Redesigning a minibinder for 6-carboxy-5,6,7,8-tetrahydropterin synthase

The target is 6-carboxy-5,6,7,8-tetrahydropterin synthase from Cellvibrionales.

Target sequence: MHTVELYKEFRFDAAHFLPHAPDGHPNKRMHGHSFRVSVFMRGAPNAETGLLQDLQEVNEAIAKVHDLLDHNTLNEIAGLEVPTLENLSIFIFNALADALPTLYKVGVHRDSLHEGCEYVGRAA

Starting binder sequence: MSERERLFERNRREAKRIAERYGDEYLFELNYPFIRELDIERLKTAEKIFEKIIEYYDRERGLQ

The two are predicted to dock like this:
């Protein structure tokens, strides 16, 4: 029995600010960021098909989340009023979870800053 | 000037214009790094992000 990790990545650009930043803090200003999202599915491949998860289903689920986030103001999205890397990774996991039963982790990264957050939403 | 350099400069000027419009130099300091991380394809659409920023401040400040 083998456990594998299958993944897809997507990017989106959005405006956001951190409403709980101290007054005068740069991040209290509305500004743009580019984000790279990694979506991880984990489990044993189906013994007959060899597939863990149909990638077309993954692509369809990702497209819906991408369209919700991309070129929008994150703070105006219900559930993202405080759009930290932490809250984004949790939000995206929860937005994908019903469509992707094998989903176990979502990562959100700002590659130019060499930083990110990974949320493990299901036990492997 | 390459296509990438031309698109970058267009977005840099827009980021500066936004900072001037709202009297806040830190808006440029935040948006300049954002445009620096964009590839050519995302530089072509960065204006949509700037439009969202402008919408936010116009609404918050009551500007028309």
């Amino acid at each position: 029995m083998h456990t594998v990790e299958l993944y897809k990545e997507f990017r989106f650009d959005a405006a956001h600010f951190l409403p709980h930043a101290p007054d005068g803090h740069p991040n209290k200003r509305m500004h743009g960021h580019s984000f790279r999202v990694s979506v991880f599915m984990r489990g044993a491949p189906n013994a007959e098909t060899g597939l863990l998860q149909d990638l077309q289903e993954v692509n369809e689920a990702i497209a819906k989340v991408h369209d919700l986030l991309d070129h929008n103001t994150l703070n105006e999205i219900a559930g993202l009023e405080v759009p930290t890397l932490e809250n984004l990774s949790i939000f995206i996991f929860n937005a994908l979870a019903d469509a992707l039963p094998t989903l176990y982790k979502v990562g959100v990264h700002r590659d130019s800053l060499h930083e990110g957050c990974e949320y493990v939403g299901r036990a492997a | 000037m390459s296509e990438r350099e031309r698109l970058f400069e267009r977005n840099r000027r827009e980021a500066k214009r936004i900072a001037e419009r709202y009297g806040d130099e830190y808006l440029f300091e935040l948006n300049y790094p954002f445009i620096r991380e964009l590839d050519i394809e995302r530089l072509k659409t960065a204006e949509k992000i700037f439009e969202k920023i402008i919408e936010y401040y116009d609404r918050e400040r009551g500007l028309q």

Every structure and outcome here is a computed prediction, with no binding measurement behind it.

Trial 1 swaps asparagine 31 to glutamine and phenylalanine 34 to valine in the binder's second helix. Asn31 touches target His31 and hydrogen-bonds to the Gly32 backbone, while Phe34 lies against target Asp13, Gly32 and His33. With both swaps in place, the target is predicted to be engaged about as well as by the starting design, which remains the template, the best design so far. Glutamine preserves the hydrogen bond, but valine reaches only His33. A new salt bridge from binder Asp39 to target Arg11 may offset the lost packing.

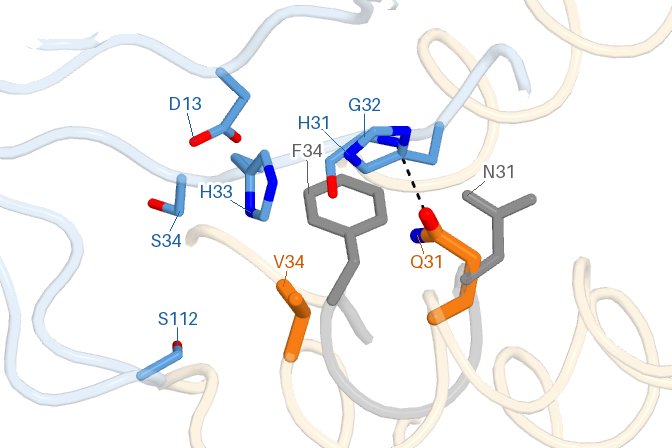
Asparagine 31 to glutamine and phenylalanine 34 to valine near target Asp13, His31, Gly32 and His33, with old side chains gray, new ones orange and target residues blue. In every panel, a dashed line is a polar contact in that particular model; the text goes by what most predictions agree on, which may be fewer bonds.

Trial 2 swaps asparagine 31 to methionine and, in the third helix, arginine 42 to glutamate. Binder Arg42 sits against target Arg11 and forms a salt bridge with target Asp13. Compared with the template, the pair produces far looser predicted binding. No reliable bound arrangement emerges. Glutamate may repel Asp13, and methionine cannot donate asparagine's hydrogen bond, so either could be responsible.

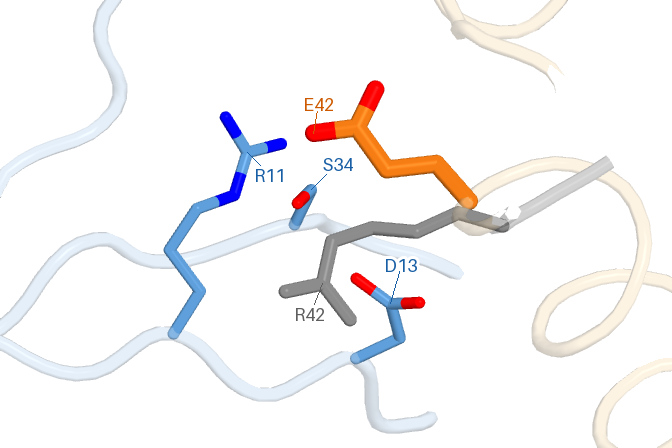
Arginine 42 to glutamate, overlaid on the template's pose, near target Arg11, Asp13 and Ser34.

Trial 3 combines aspartate 24 to glycine with phenylalanine 34 to valine. Asp24, in a binder loop, forms a salt bridge with target Arg29. What these swaps produce is much weaker predicted binding, and the binder's placement becomes uncertain. Because valine is tolerated in trial 1, suspicion falls on glycine, which removes a charge and may loosen the loop.

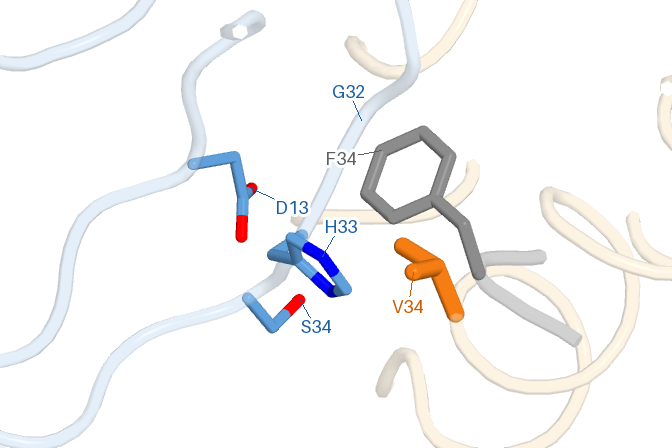
Phenylalanine 34 to valine near target Asp13, Gly32 and His33.

Trial 4 brings us to lysine 48 to alanine and tyrosine 56 to alanine, both in the third helix. Lys48 rests on target His71, and Tyr56 on target Phe17 and Met30. The pair is predicted to hurt binding. Ala48 only grazes His71, Ala56 keeps Met30 but loses Phe17, and binder Tyr57 lets go of Met30. The methyl groups probably cover too little surface, though their separate costs are unknown.

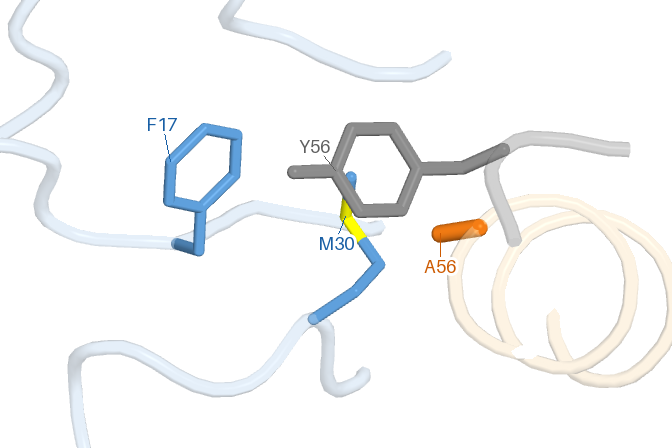
Tyrosine 56 to alanine near target Phe17 and Met30.

Trial 5 swaps isoleucine 49 to glutamate and isoleucine 53 to leucine in the same helix. Ile49 nestles against target Asp13, Ala14, Ala15 and His71, and Ile53 against target Met30 and His31. Assuming the binder acquires both, the complex is expected to be far less stable. There is no trustworthy structure to inspect, but placing a negative charge beside Asp13 seems more disruptive than exchanging two similar hydrophobic residues.

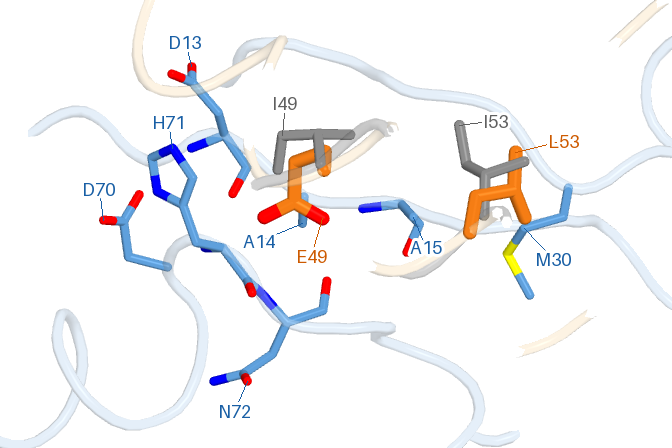
Isoleucine 49 to glutamate and isoleucine 53 to leucine, overlaid on the template's pose, near target Asp13, Ala14, Met30 and His71.

Trial 6 swaps leucine 27 to phenylalanine and tyrosine 56 to leucine. Leu27, in the second helix, leans on target Arg29, while Tyr56 covers target Phe17 and Met30. With these in place, predicted engagement is far worse than with the template, and the binder finds no convincing position. A ring may be too bulky at 27 or missed at 56.

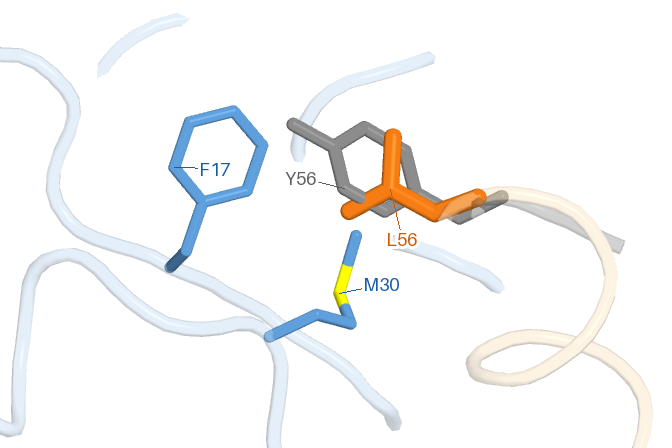
Tyrosine 56 to leucine near target Phe17 and Met30.

Trial 7 swaps only arginine 42 to leucine, changing the partner of target Asp13. Compared with the template, this gives far looser predicted binding, with no dependable model of the complex. The likely cause is the missing salt bridge, since leucine offers a carboxylate neither an opposite charge nor a hydrogen bond.

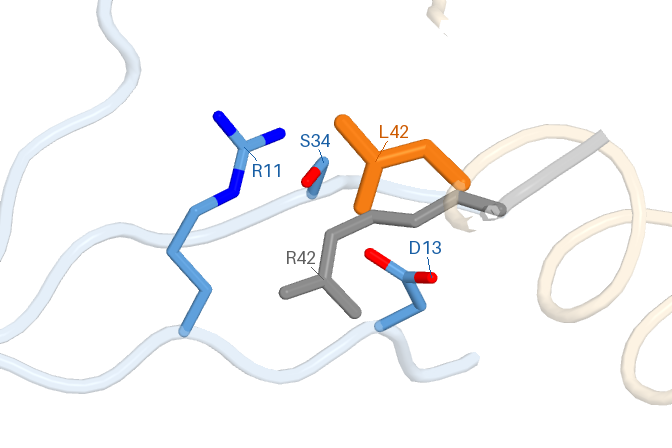
Arginine 42 to leucine, overlaid on the template's pose, near target Arg11 and Asp13.

Trial 8 swaps phenylalanine 34 to tyrosine and glutamate 37 to serine in the second helix. Phe34 touches target Asp13, Gly32 and His33, and Glu37 hydrogen-bonds to target Ser112 and the backbone of target Ser34. What the pair produces is tighter predicted binding, and it becomes the template. Tyr34 keeps the ring's contacts and adds a hydrogen bond to Asp13, while Ser37 only brushes Ser112. Tyrosine's hydroxyl plausibly helps by satisfying the carboxylate, but the two swaps cannot be credited separately.

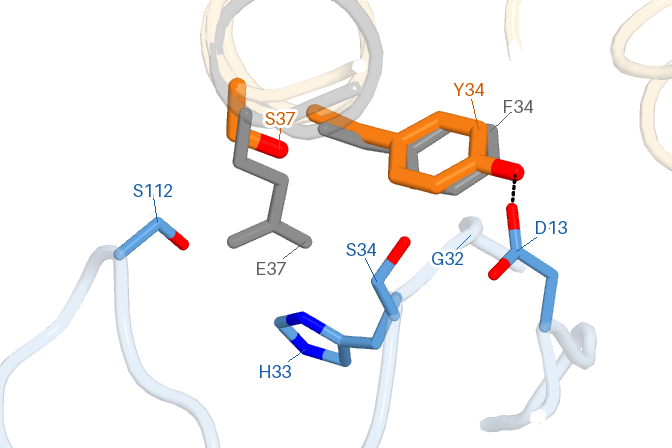
Phenylalanine 34 to tyrosine and glutamate 37 to serine near target Asp13, His33, Ser34 and Ser112.

Trial 9 swaps leucine 38 to glutamate. This binder loop residue scarcely reaches target Asp13 and Ser34. If the binder acquires the swap, the complex is expected to be much less stable. Glu38 makes no consistent contact with the target, so direct contacts explain little. Leucine may support the binder's own fold, or the added charge may be unwelcome near Asp13.

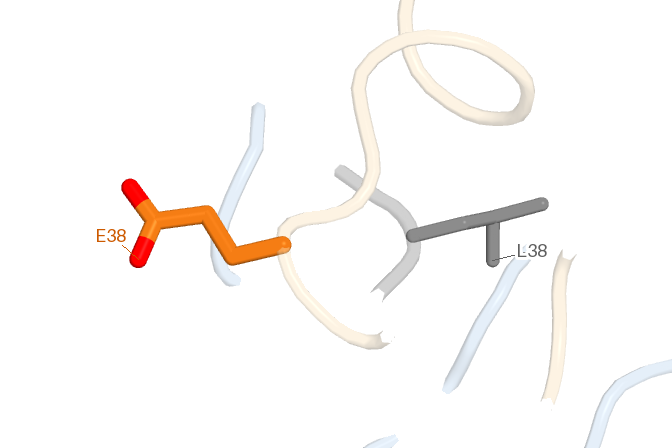
Leucine 38 to glutamate, with the old binder overlaid on the new pose and no target residue close enough to draw.

Trial 10 swaps leucine 30 to threonine and tyrosine 34 to lysine. Leu30, in the second helix, contacts target Pro26, Arg29 and His31, and Tyr34 hydrogen-bonds to target Asp13. With both in place, the target is predicted to be engaged far worse than by the template. The binder cannot be placed reliably. Losing the ring's flat packing surface could matter, as could threonine's poor fit to helices.

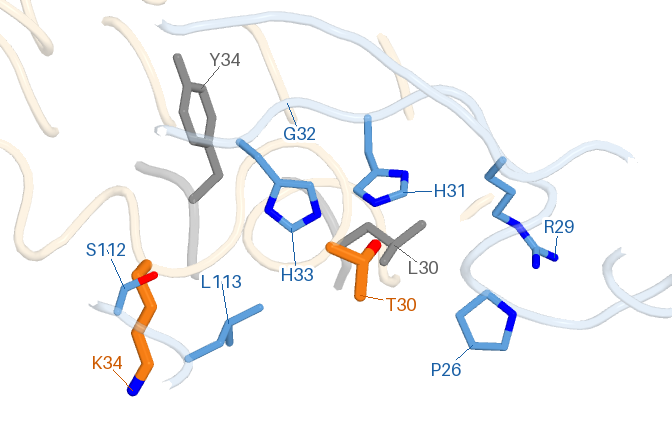
Leucine 30 to threonine and tyrosine 34 to lysine, overlaid on the template's pose, near target Pro26, Arg29, His31 and His33.

Trial 11 swaps leucine 30 to glycine, beside target Pro26, Arg29 and His31, and leucine 38 to valine, at the fringe of the interface. Relative to the template, these produce far looser predicted binding and leave the bound geometry unresolved. Flexible glycine may destabilize the helix, or valine may disturb the loop.

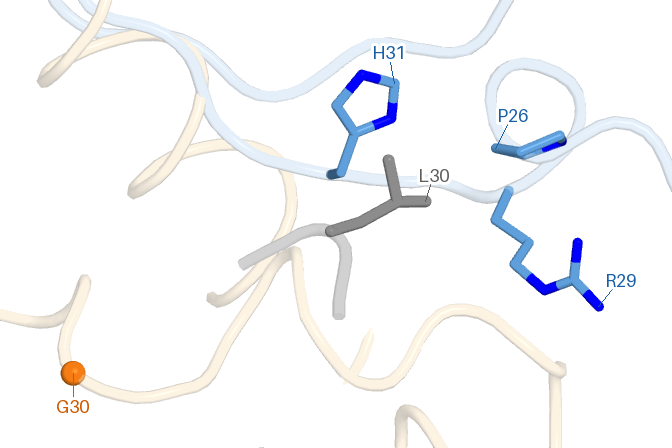
Leucine 30 to glycine, overlaid on the template's pose, near target Pro26, Arg29 and His31.

Trial 12 swaps arginine 42 to tyrosine. In this template, Arg42 touches target Arg11 and Asp13 and pairs its charge with the latter. What tyrosine produces is weaker predicted binding. It touches both residues and also target His71, but makes no salt bridge. Broader packing apparently cannot replace the charge pair.

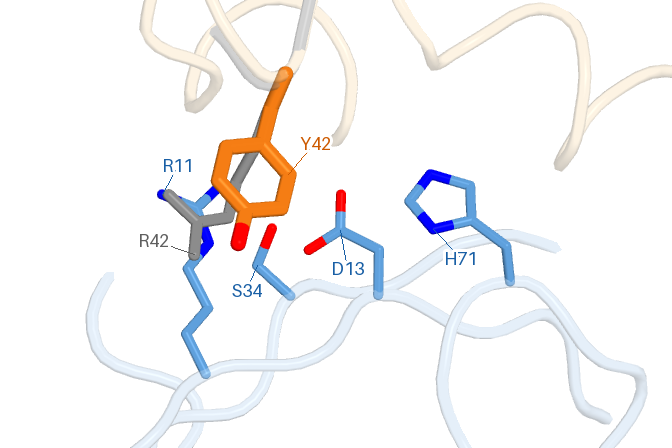
Arginine 42 to tyrosine near target Arg11, Asp13 and His71.

Trial 13 turns to aspartate 24 to methionine, at the loop position paired with target Arg29. This is predicted to hurt binding severely. Met24 hardly meets Arg29, and binder Leu27 loses its contact there too. The salt bridge probably anchors this end of the interface, which also fits the glycine result in trial 3.

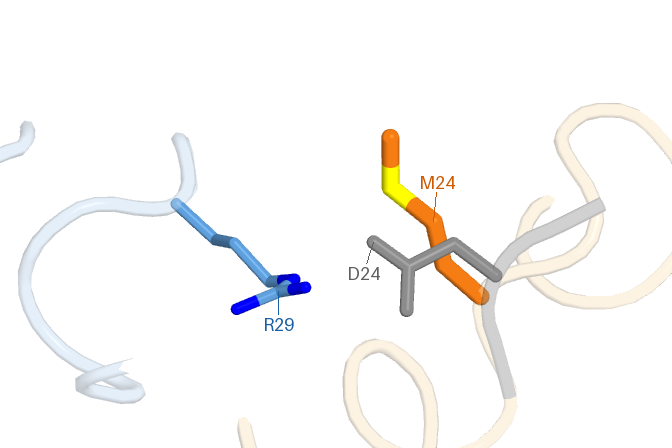
Aspartate 24 to methionine near target Arg29.

Trial 14 swaps arginine 42 to methionine, again beside target Arg11 and Asp13. Assuming the binder takes this swap, the modelled complex is less stable. Met42 stays against Arg11 but loses Asp13. Methionine is long and flexible like arginine, which suggests that the charged tip is what matters.

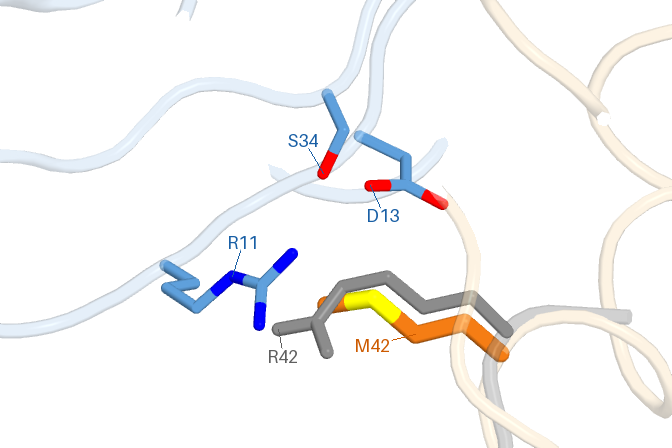
Arginine 42 to methionine near target Arg11, Asp13 and Ser34.

Trial 15 swaps leucine 30 to alanine, where the leucine meets target Pro26, Arg29 and His31. With alanine in place, the target is predicted to be engaged better, and this design becomes the template. Ala30 keeps Pro26 and His31 but gives up Arg29, while binder Asn31 gains a hydrogen bond to the backbone of target Met30. A smaller side chain may let the helix settle more snugly. Alanine also favors helices more than threonine or glycine, although both of those were tried alongside other swaps.

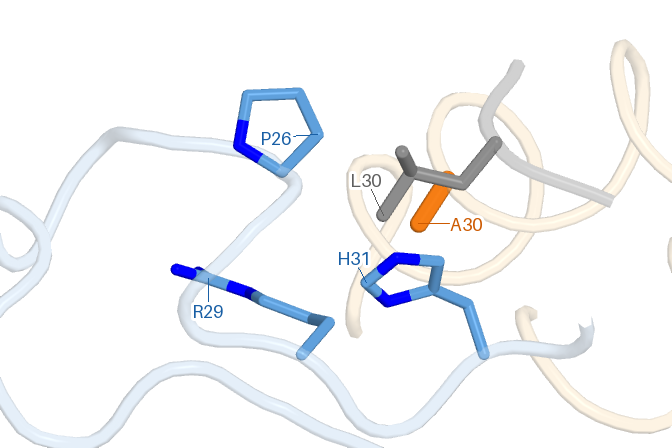
Leucine 30 to alanine near target Pro26, Arg29 and His31.

Trial 16 tries arginine 42 to tyrosine on the new template, where Arg42 still bridges to target Asp13. Compared with that template, the swap produces looser predicted binding. Tyr42 lies against target Arg11 and Asp13, and as in trial 12, the absent positive charge is the likely cost.

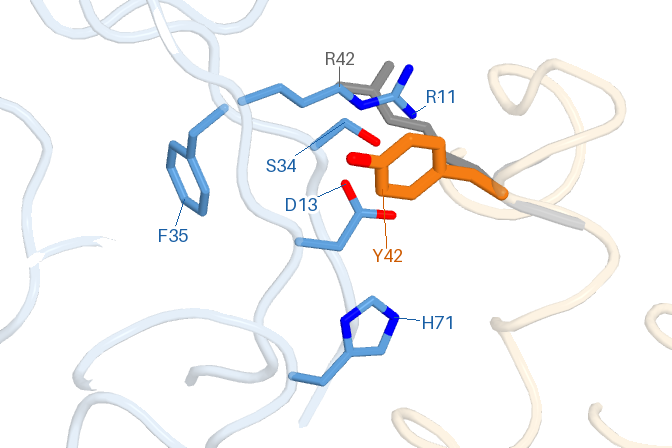
Arginine 42 to tyrosine near target Arg11, Asp13, Phe35 and His71.

Trial 17 swaps asparagine 31 to tyrosine and threonine 45 to glutamine. Asn31 hydrogen-bonds to the target backbone at Met30 and Gly32, and Thr45, in the third helix, bonds to target His71 through both side chain and backbone. What these swaps produce is far weaker predicted binding. Tyr31 has no lasting target contact, Gln45 loses the side-chain bond, and binder Ala30 leaves target Pro26. The ring is probably too large for asparagine's niche, though glutamine may share the blame.

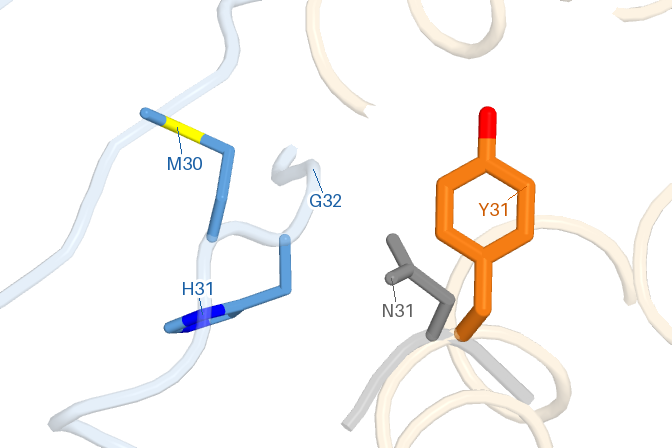
Asparagine 31 to tyrosine near target Met30, His31 and Gly32.

Trial 18 takes up lysine 52 to arginine and isoleucine 53 to valine in the third helix. Lys52 only skims target His71, Asn72 and Thr73, while Ile53 rests on target Met30. The pair leaves predicted binding about the same, so the template stays. Arg52 hydrogen-bonds to the His71 backbone and touches Asn72, and Val53 keeps Met30. The contacts do not show why the extra bond brings no clear gain.

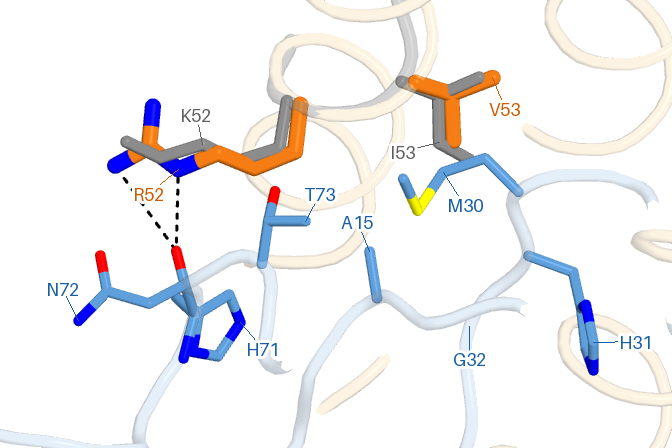
Lysine 52 to arginine and isoleucine 53 to valine near target Met30, His71 and Asn72.

The best design overall comes from trial 15. It carries leucine 30 to alanine, phenylalanine 34 to tyrosine and glutamate 37 to serine, and is predicted to bind far better than the start, with a confidently modelled interface.

Final binder sequence: MSERERLFERNRREAKRIAERYGDEYLFEANYPYIRSLDIERLKTAEKIFEKIIEYYDRERGLQ

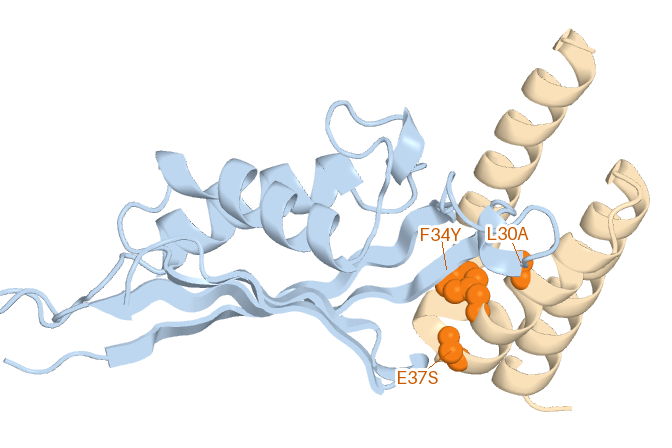
The whole final complex, with the target pale blue, the binder pale orange and side chains that differ from the start as orange spheres.

Against this target, the predictions favor two charge pairs: binder Asp24 with target Arg29, and binder Arg42 with target Asp13. Single swaps support both, and every replacement tried weakens predicted binding, even when it adds packing.

On the binder's second helix, they favor a small, helix-friendly residue at 30 and an amide at 31 that can hydrogen-bond to the target backbone. Tyrosine at 34 offers target Asp13 both a ring and a hydroxyl, though its benefit is seen only together with serine at 37.

On the third helix, the evidence comes from paired swaps and is less certain. It points to hydrophobic side chains at 49, against target Ala14 and His71, and at 53, against target Met30, with an aromatic ring at 56 over target Phe17 and Met30. Binder Thr45 and Lys48 complete the contact with target His71.

The predictions argue against removing either salt bridge or putting glutamate at binder position 38, even though the leucine there hardly meets the target. More tentatively, they disfavor a negative charge at 49, a bulky ring at 31, and glycine or threonine at 30.